Biochemist: The target is a DUF7793 domain-containing protein from Aquaticitalea lipolytica, possibly just one domain of it: MFFGIAIDFPFVTENVMTKQIQLDRVKFWRDNGVLFCKVQNSDNGQVIKKDNINDYIKAITTLSNGEYYPLLIDFRDVDNKDTISQVRLLANNTELKSVILSKSFVVNSAFMQFMLVVLHGIYDPIIPNKVFKNFESAFQYSVEINQIFNAHS

The starting binder is a nanobody: QVQLVETGGGLVQTGGSLRLSCKASGRTSSIDIMGWFRQAPGKERDFVAKIDIGFRRTTYADSVKGRFTISRDNASNMVYLLMNNLKPEDTAVYYCAALEYFLYNAVSVEEYDYWGQGTQVTVSS

Structure prediction before any mutation:
Amino acid sequence: MFFGIAIDFPFVTENVMTKQIQLDRVKFWRDNGVLFCKVQNSDNGQVIKKDNINDYIKAITTLSNGEYYPLLIDFRDVDNKDTISQVRLLANNTELKSVILSKSFVVNSAFMQFMLVVLHGIYDPIIPNKVFKNFESAFQYSVEINQIFNAHS
Amino acid sequence: QVQLVETGGGLVQTGGSLRLSCKASGRTSSIDIMGWFRQAPGKERDFVAKIDIGFRRTTYADSVKGRFTISRDNASNMVYLLMNNLKPEDTAVYYCAALEYFLYNAVSVEEYDYWGQGTQVTVSS
Repeated sequence: MFFGIAIDFPFVTENVMTKQIQLDRVKFWRDNGVLFCKVQNSDNGQVIKKDNINDYIKAITTLSNGEYYPLLIDFRDVDNKDTISQVRLLANNTELKSVILSKSFVVNSAFMQFMLVVLHGIYDPIIPNKVFKNFESAFQYSVEINQIFNAHS
Repeated sequence: QVQLVETGGGLVQTGGSLRLSCKASGRTSSIDIMGWFRQAPGKERDFVAKIDIGFRRTTYADSVKGRFTISRDNASNMVYLLMNNLKPEDTAVYYCAALEYFLYNAVSVEEYDYWGQGTQVTVSS
């Protein structure tokens, strides 16, 4: 049983779905069987904070509408100095992994990819945490995950 | 905020060529898609072409495939639409558009966040 479903749909009950949810400097949407999370840079450093993750989970469950999708988290616009801690917060959050099929992080550089994968150890044996330097590769992987788990369901 | 300015429109004879330019300025680092739409007299604004910046993919409306080419200058915030073999039915106001997040099939007017003021292209017989 999962939490975070307190947000009601609009009173229109037909197949009108929420297309996107903006939470401060974080945007969520679903497209082509993939959940996206785009993180904008902030002058005050960290945008992703532990206290806000429950709101992010609510956004994800609203967009998922009773299904489970891979999550692609785009950090390409975030300064390198702020990226590692924010990725680790999301990668290590146990409640988040209960509502998604995978986490794919997109970063700006091979150095950042190396730092996250090798030195900070964000591996998760149950729900994959992967780091990509290339947005297309992250998207292709996410589409494949969706096809494996949701095709012909 | 993002501002888009189109240039390069004009009058051209059937079979001719034009190159439209779109300069993006302001907070452009967050743009994931840039595209061109057009509005012919008495018609709705329709998709022409788009380029996915992070995905390195171009998409064209069927009516312009093989004649129009969208491209981006990696060194600047310029996007171009090269229009070859122009026909009278290509006559329209051409609009540059931008989207700040990725959608795989962003071909609808309602999906785009930012718009230029448009540039007129007129193709004479």

Where do they meet?

Structural biologist: At a site combining the target's helical Phe135, Glu136 and Phe139, strand residues including Trp29, Asp31, Phe36 and Lys38, and loop residues such as Gln20 and Arg76. All three nanobody CDR loops make contact, and numbering runs sequentially along each chain. The structures and outcomes are computed, not measured, with each modelled complex judged at its interface.

Biochemist: Each candidate is compared with the template, the best design so far. What does Leu103 to Trp do in CDR3?

Structural biologist: It is predicted to diminish binding sharply. Leu103 rests against the target's Asp31, whereas the Trp candidate has no reliable placement. The indole may be too bulky here.

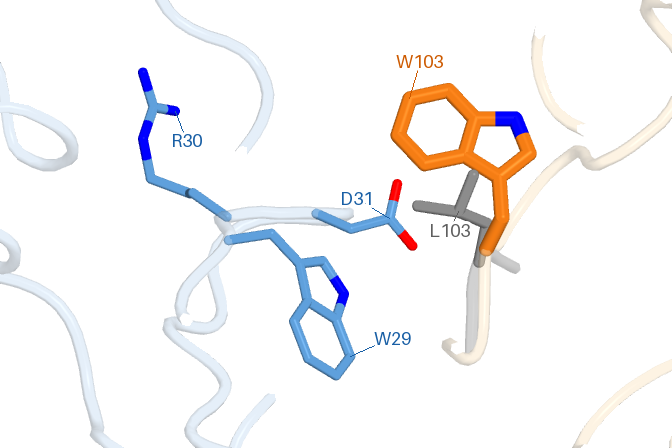
Leu103 to Trp overlaid on the template's pose near target Trp29, Arg30 and Asp31, with the old side chain gray, the new orange and the target blue. Throughout, dashed lines are the polar contacts of just the one model drawn; the text goes by what most predictions agree on, which may be fewer bonds.

Biochemist: And Ser29 to Ile, in CDR1?

Structural biologist: Predicted binding is essentially unchanged, so the template stays. Either side chain only grazes the target's Asp77. The binder's Ser30 gains a hydrogen bond to that aspartate, without evident benefit.

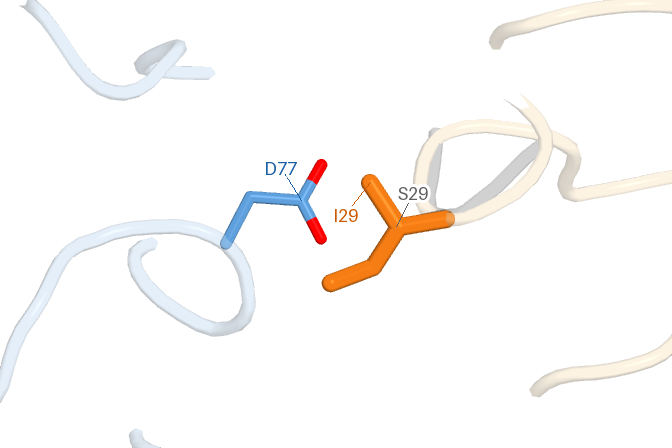
Ser29 to Ile beside target Asp77.

Biochemist: What about Gly54 to Met in CDR2, with Leu103 to Arg?

Structural biologist: The pair is expected to reduce affinity greatly. Gly54 lightly brushes the target's Arg76, Phe135 and Glu136, and Leu103 meets Asp31. Arginine might seem a natural partner for that acid, but no convincing complex emerges, and either replacement could be responsible.

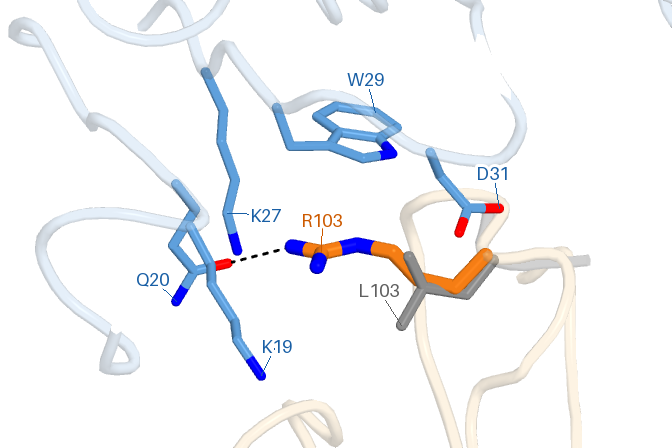
Leu103 to Arg with target Lys19, Gln20, Lys27, Trp29 and Asp31.

Biochemist: Suppose we change Phe55 to Asp.

Structural biologist: That is predicted to be very damaging. Phe55, in CDR2, lies against the target's Phe135, Glu136 and Phe139; with Asp, the binding mode becomes uncertain. It probably sacrifices hydrophobic packing while bringing a negative charge close to Glu136.

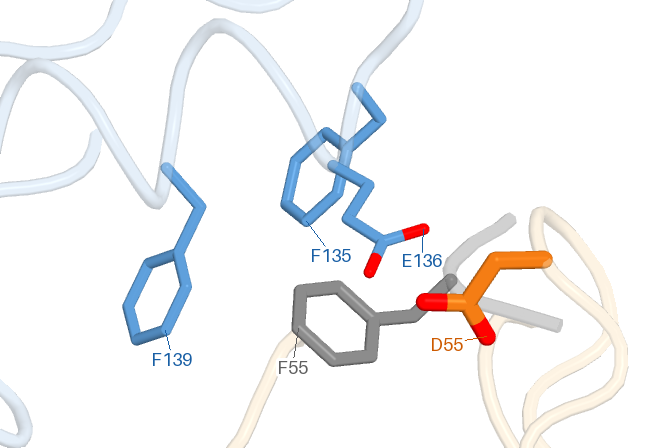
Phe55 to Asp overlaid on the template's pose, with target Phe135, Glu136 and Phe139.

Biochemist: How does Gly54 to Lys fare alongside Tyr104 to Ser?

Structural biologist: It is far inferior by the score, and the model cannot dock it with confidence. In the template, CDR3's Tyr104 packs against the target's Phe139 and hydrogen-bonds through the backbone to Asp31. Serine would lose the ring, while lysine might repel the target's Arg76; the effects cannot be separated.

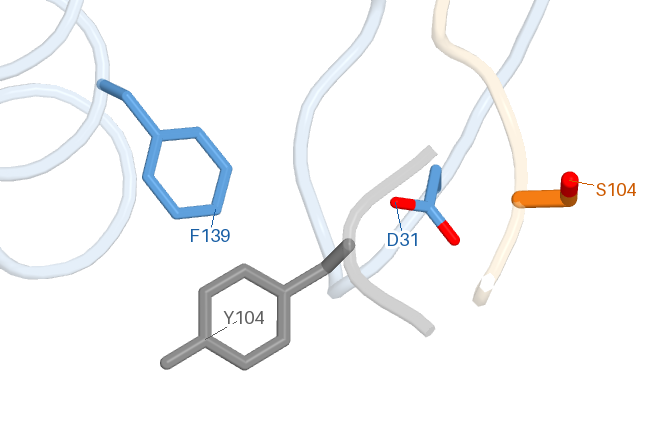
Tyr104 to Ser overlaid on the template's pose, with target Asp31 and Phe139.

Biochemist: What happens with Phe102 to Tyr, in CDR3?

Structural biologist: Predicted binding is heavily reduced. Phe102 nestles among the target's Phe36, Phe135 and Phe139, with a backbone hydrogen bond to Trp29. Tyr yields no dependable pose, perhaps because its hydroxyl suits that nonpolar cluster poorly.

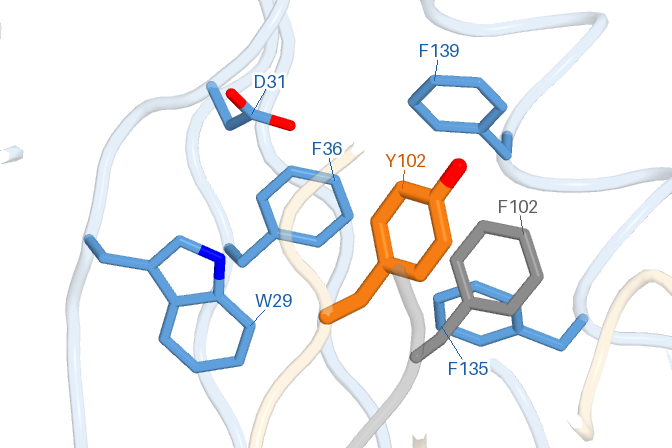
Phe102 to Tyr with target Trp29, Asp31, Phe36, Phe135 and Phe139.

Biochemist: And Ser30 to Phe combined with Phe102 to Tyr?

Structural biologist: Expected affinity again falls steeply, with no trustworthy arrangement. Ser30 normally makes a backbone hydrogen bond to the target's Lys38. Since Tyr102 alone does similar harm in the model, we learn little about Phe30 beyond its offering no rescue.

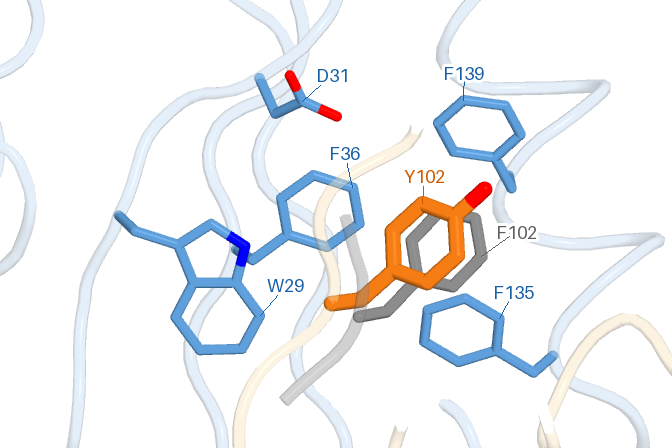
Phe102 to Tyr in the double replacement, with target Trp29, Asp31, Phe36, Phe135 and Phe139.

Biochemist: What of Phe102 to Leu?

Structural biologist: It is predicted to diminish binding severely, leaving the nanobody's position unresolved. Leucine is hydrophobic, but smaller and not flat, so it probably cannot reproduce the ring's fit among the target's phenylalanines.

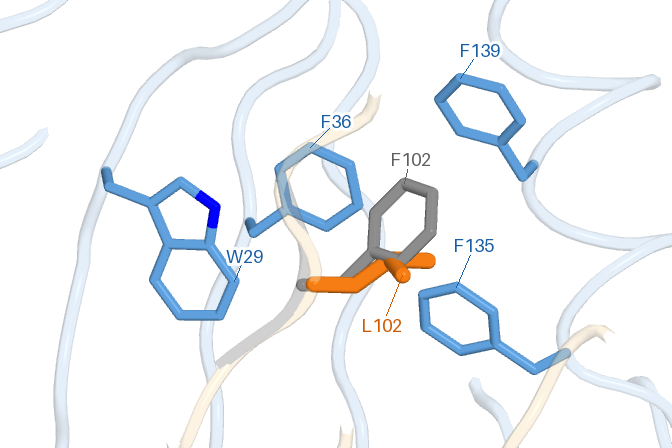
Phe102 to Leu overlaid on the template's pose, with target Trp29, Phe36, Phe135 and Phe139.

Biochemist: How about Ser30 to Thr?

Structural biologist: That is predicted to be tolerated, without advantage, so Ser stays. Both make the backbone hydrogen bond to the target's Lys38, which seems indifferent to an extra methyl group.

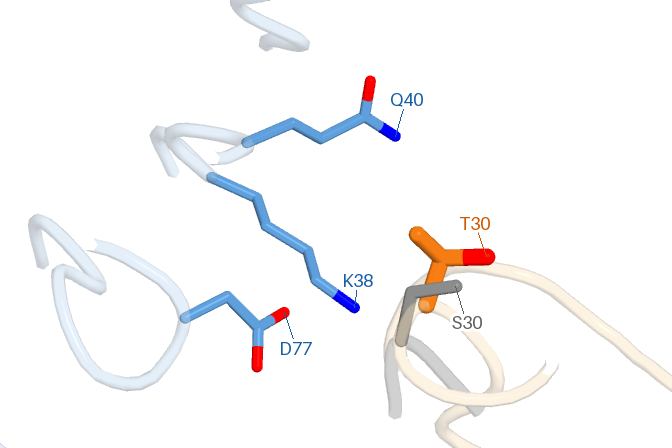
Ser30 to Thr near target Lys38, Gln40 and Asp77.

Biochemist: And Phe102 to His?

Structural biologist: The candidate is greatly inferior by the score, with no credible docking. Histidine offers a ring, but a smaller, polar one, presumably a poor match for the target's phenylalanine cluster.

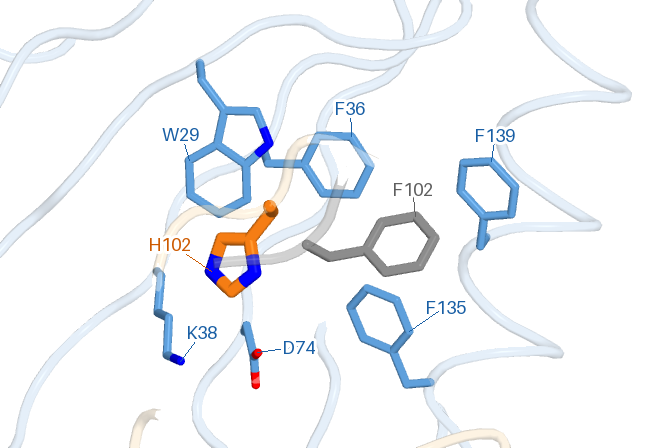
Phe102 to His overlaid on the template's pose, with target Trp29, Phe36, Lys38, Asp74, Phe135 and Phe139.

Biochemist: What comes of Gly54 to Ser together with Phe55 to Leu?

Structural biologist: Predicted binding is improved, and this becomes the template. Where glycine hardly reached the target, Ser54 hydrogen-bonds to Arg76 and packs against Phe135. Leu55 keeps the contacts with Phe135, Glu136 and Phe139. Meanwhile, the binder's Ser30 and Asp32 lose their hydrogen bond and salt bridge to Lys38, and Asp32 escapes a like-charge approach to the target's Asp74. Neither replacement can take sole credit.

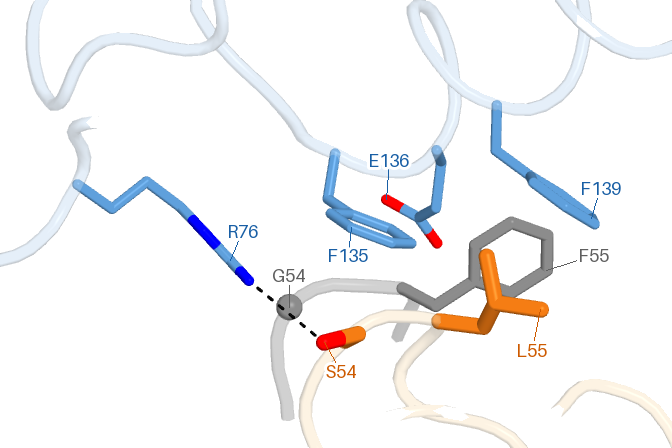
Gly54 to Ser and Phe55 to Leu with target Arg76, Phe135, Glu136 and Phe139.

Biochemist: What does Phe102 to Tyr do on this template?

Structural biologist: It is expected to reduce affinity substantially. Here Tyr retains the backbone bond to the target's Trp29 and the packing with all three phenylalanines, so the contacts alone don't explain it. The cost of burying a hydroxyl remains a plausible reason.

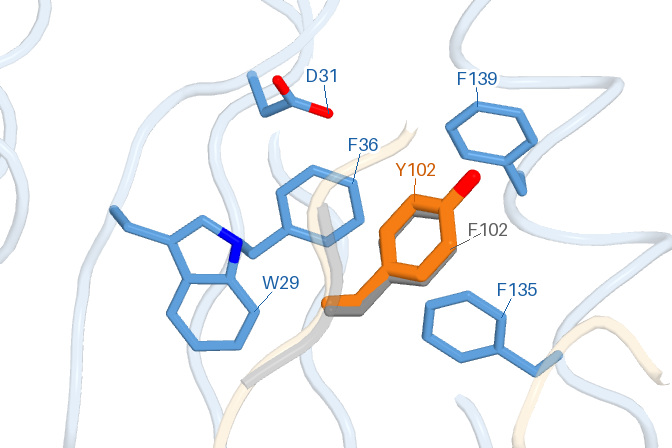
Phe102 to Tyr with target Trp29, Asp31, Phe36, Phe135 and Phe139.

Biochemist: And Ser54 to Pro?

Structural biologist: This is predicted to boost binding, and it is carried forward. Proline gives up the hydrogen bond to the target's Arg76 but still rests on Phe135. The binder's Ser30 and Asp32 regain their links to Lys38, although Asp32 again approaches Asp74. Proline's rigid ring may hold CDR2 in a favorable shape.

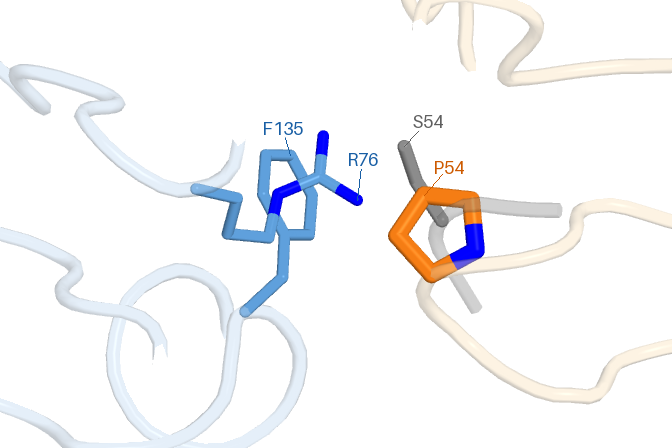
Ser54 to Pro beside target Arg76 and Phe135.

Biochemist: What if we change Leu55 to Phe, the starting residue?

Structural biologist: Predicted binding is reduced, so Leu stays. Both touch the target's Phe135, Glu136 and Phe139, leaving no obvious explanation in the contacts. Beside Pro54, at least, the smaller hydrophobic side chain may fit more comfortably.

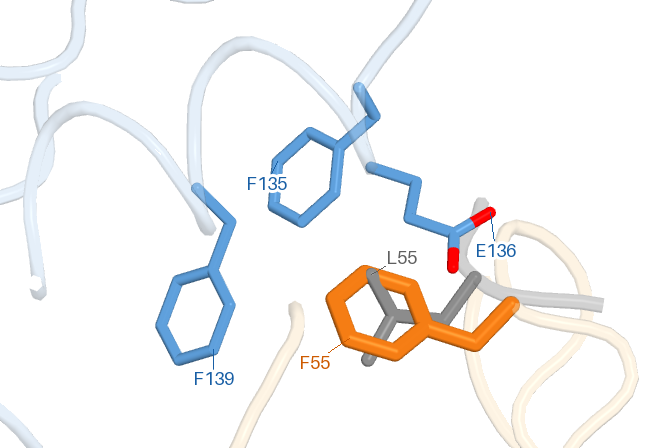
Leu55 to Phe with target Phe135, Glu136 and Phe139.

Biochemist: How does Ser29 to Leu compare?

Structural biologist: It is about level by the score and is not kept. Like Ser and Ile, Leu only skims the target's Asp77, suggesting that this position is peripheral.

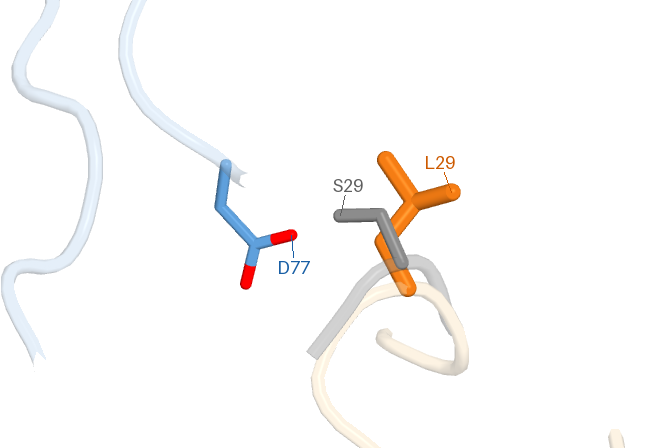
Ser29 to Leu beside target Asp77.

Biochemist: And Tyr104 to Arg?

Structural biologist: It is predicted to be strongly damaging. Arginine preserves the backbone bond to the target's Asp31 and the contact with Asn32, but loses the packing against Phe139. That suggests the aromatic contact matters, and a positive charge is no substitute.

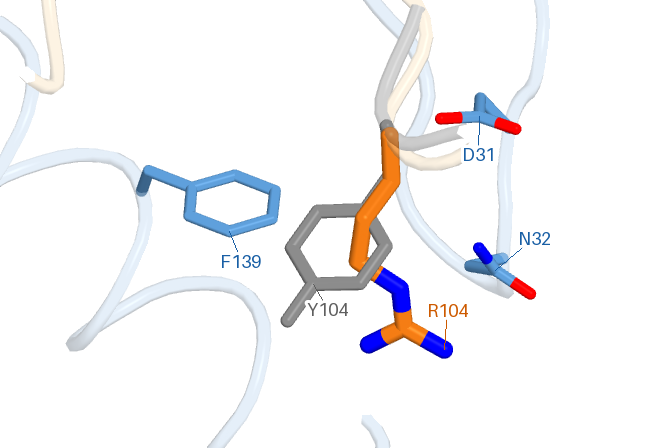
Tyr104 to Arg with target Asp31, Asn32 and Phe139.

Biochemist: What about Tyr101 to Ile, in CDR3?

Structural biologist: It is expected to enhance affinity and joins the template. Tyr101 lies against the target's Gln20, Lys27 and Trp29; Ile keeps Gln20 and Trp29 but leaves Lys27. No new contact explains the gain, though a compact, branched side chain may sit better against Trp29.

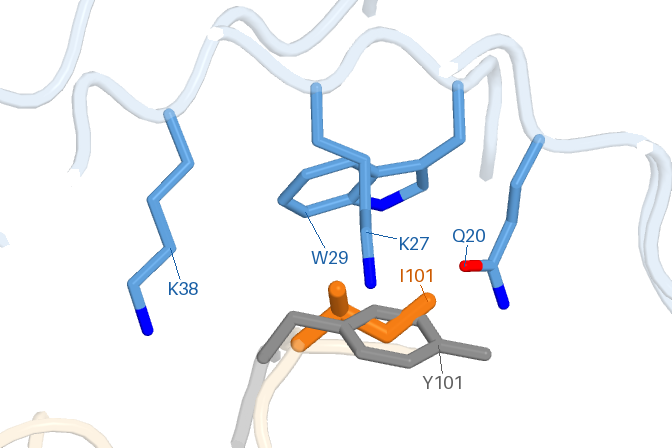
Tyr101 to Ile with target Gln20, Lys27, Trp29 and Lys38.

Biochemist: Which design is best overall?

Structural biologist: The one carrying Pro54, Leu55 and Ile101, which is far superior to the start by the score and has a confidently modelled interface: QVQLVETGGGLVQTGGSLRLSCKASGRTSSIDIMGWFRQAPGKERDFVAKIDIPLRRTTYADSVKGRFTISRDNASNMVYLLMNNLKPEDTAVYYCAALEIFLYNAVSVEEYDYWGQGTQVTVSS

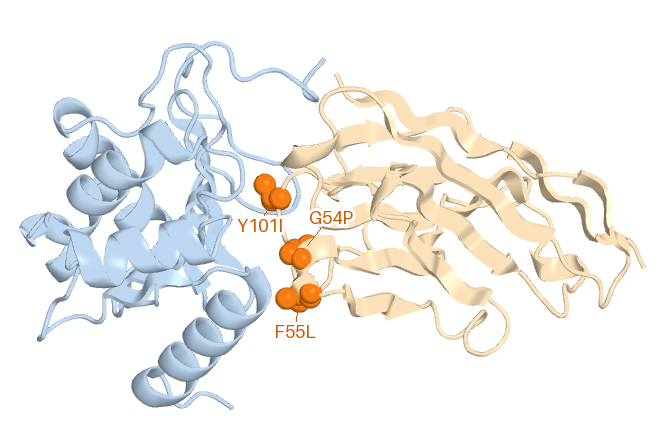
The whole final complex, with the target pale blue, the binder pale orange and side chains differing from the start as orange spheres.

Biochemist: So what does this target want from a binder?

Structural biologist: The predictions favor well-fitted hydrophobic packing on its aromatic residues. The binder's Phe102 belongs among the target's Phe36, Phe135 and Phe139, with Tyr104 also against Phe139 and Leu103 beside Asp31. Compact nonpolar side chains suit the neighboring positions: Pro54 on Phe135, Leu55 along the helix and Ile101 on Trp29.

Around this core, the favored design keeps backbone hydrogen bonds from binder residues 30 and 100 to Lys38, 102 to Trp29 and 104 to Asp31, plus salt bridges from its Asp32 to Lys38 and Arg76. Binder position 29 accepts Ser, Ile or Leu, and position 30 Ser or Thr. The predictions argue against Tyr, Leu or His at 102, the bulk of Trp at 103, an aspartate at 55, and trading the ring at 104 for arginine.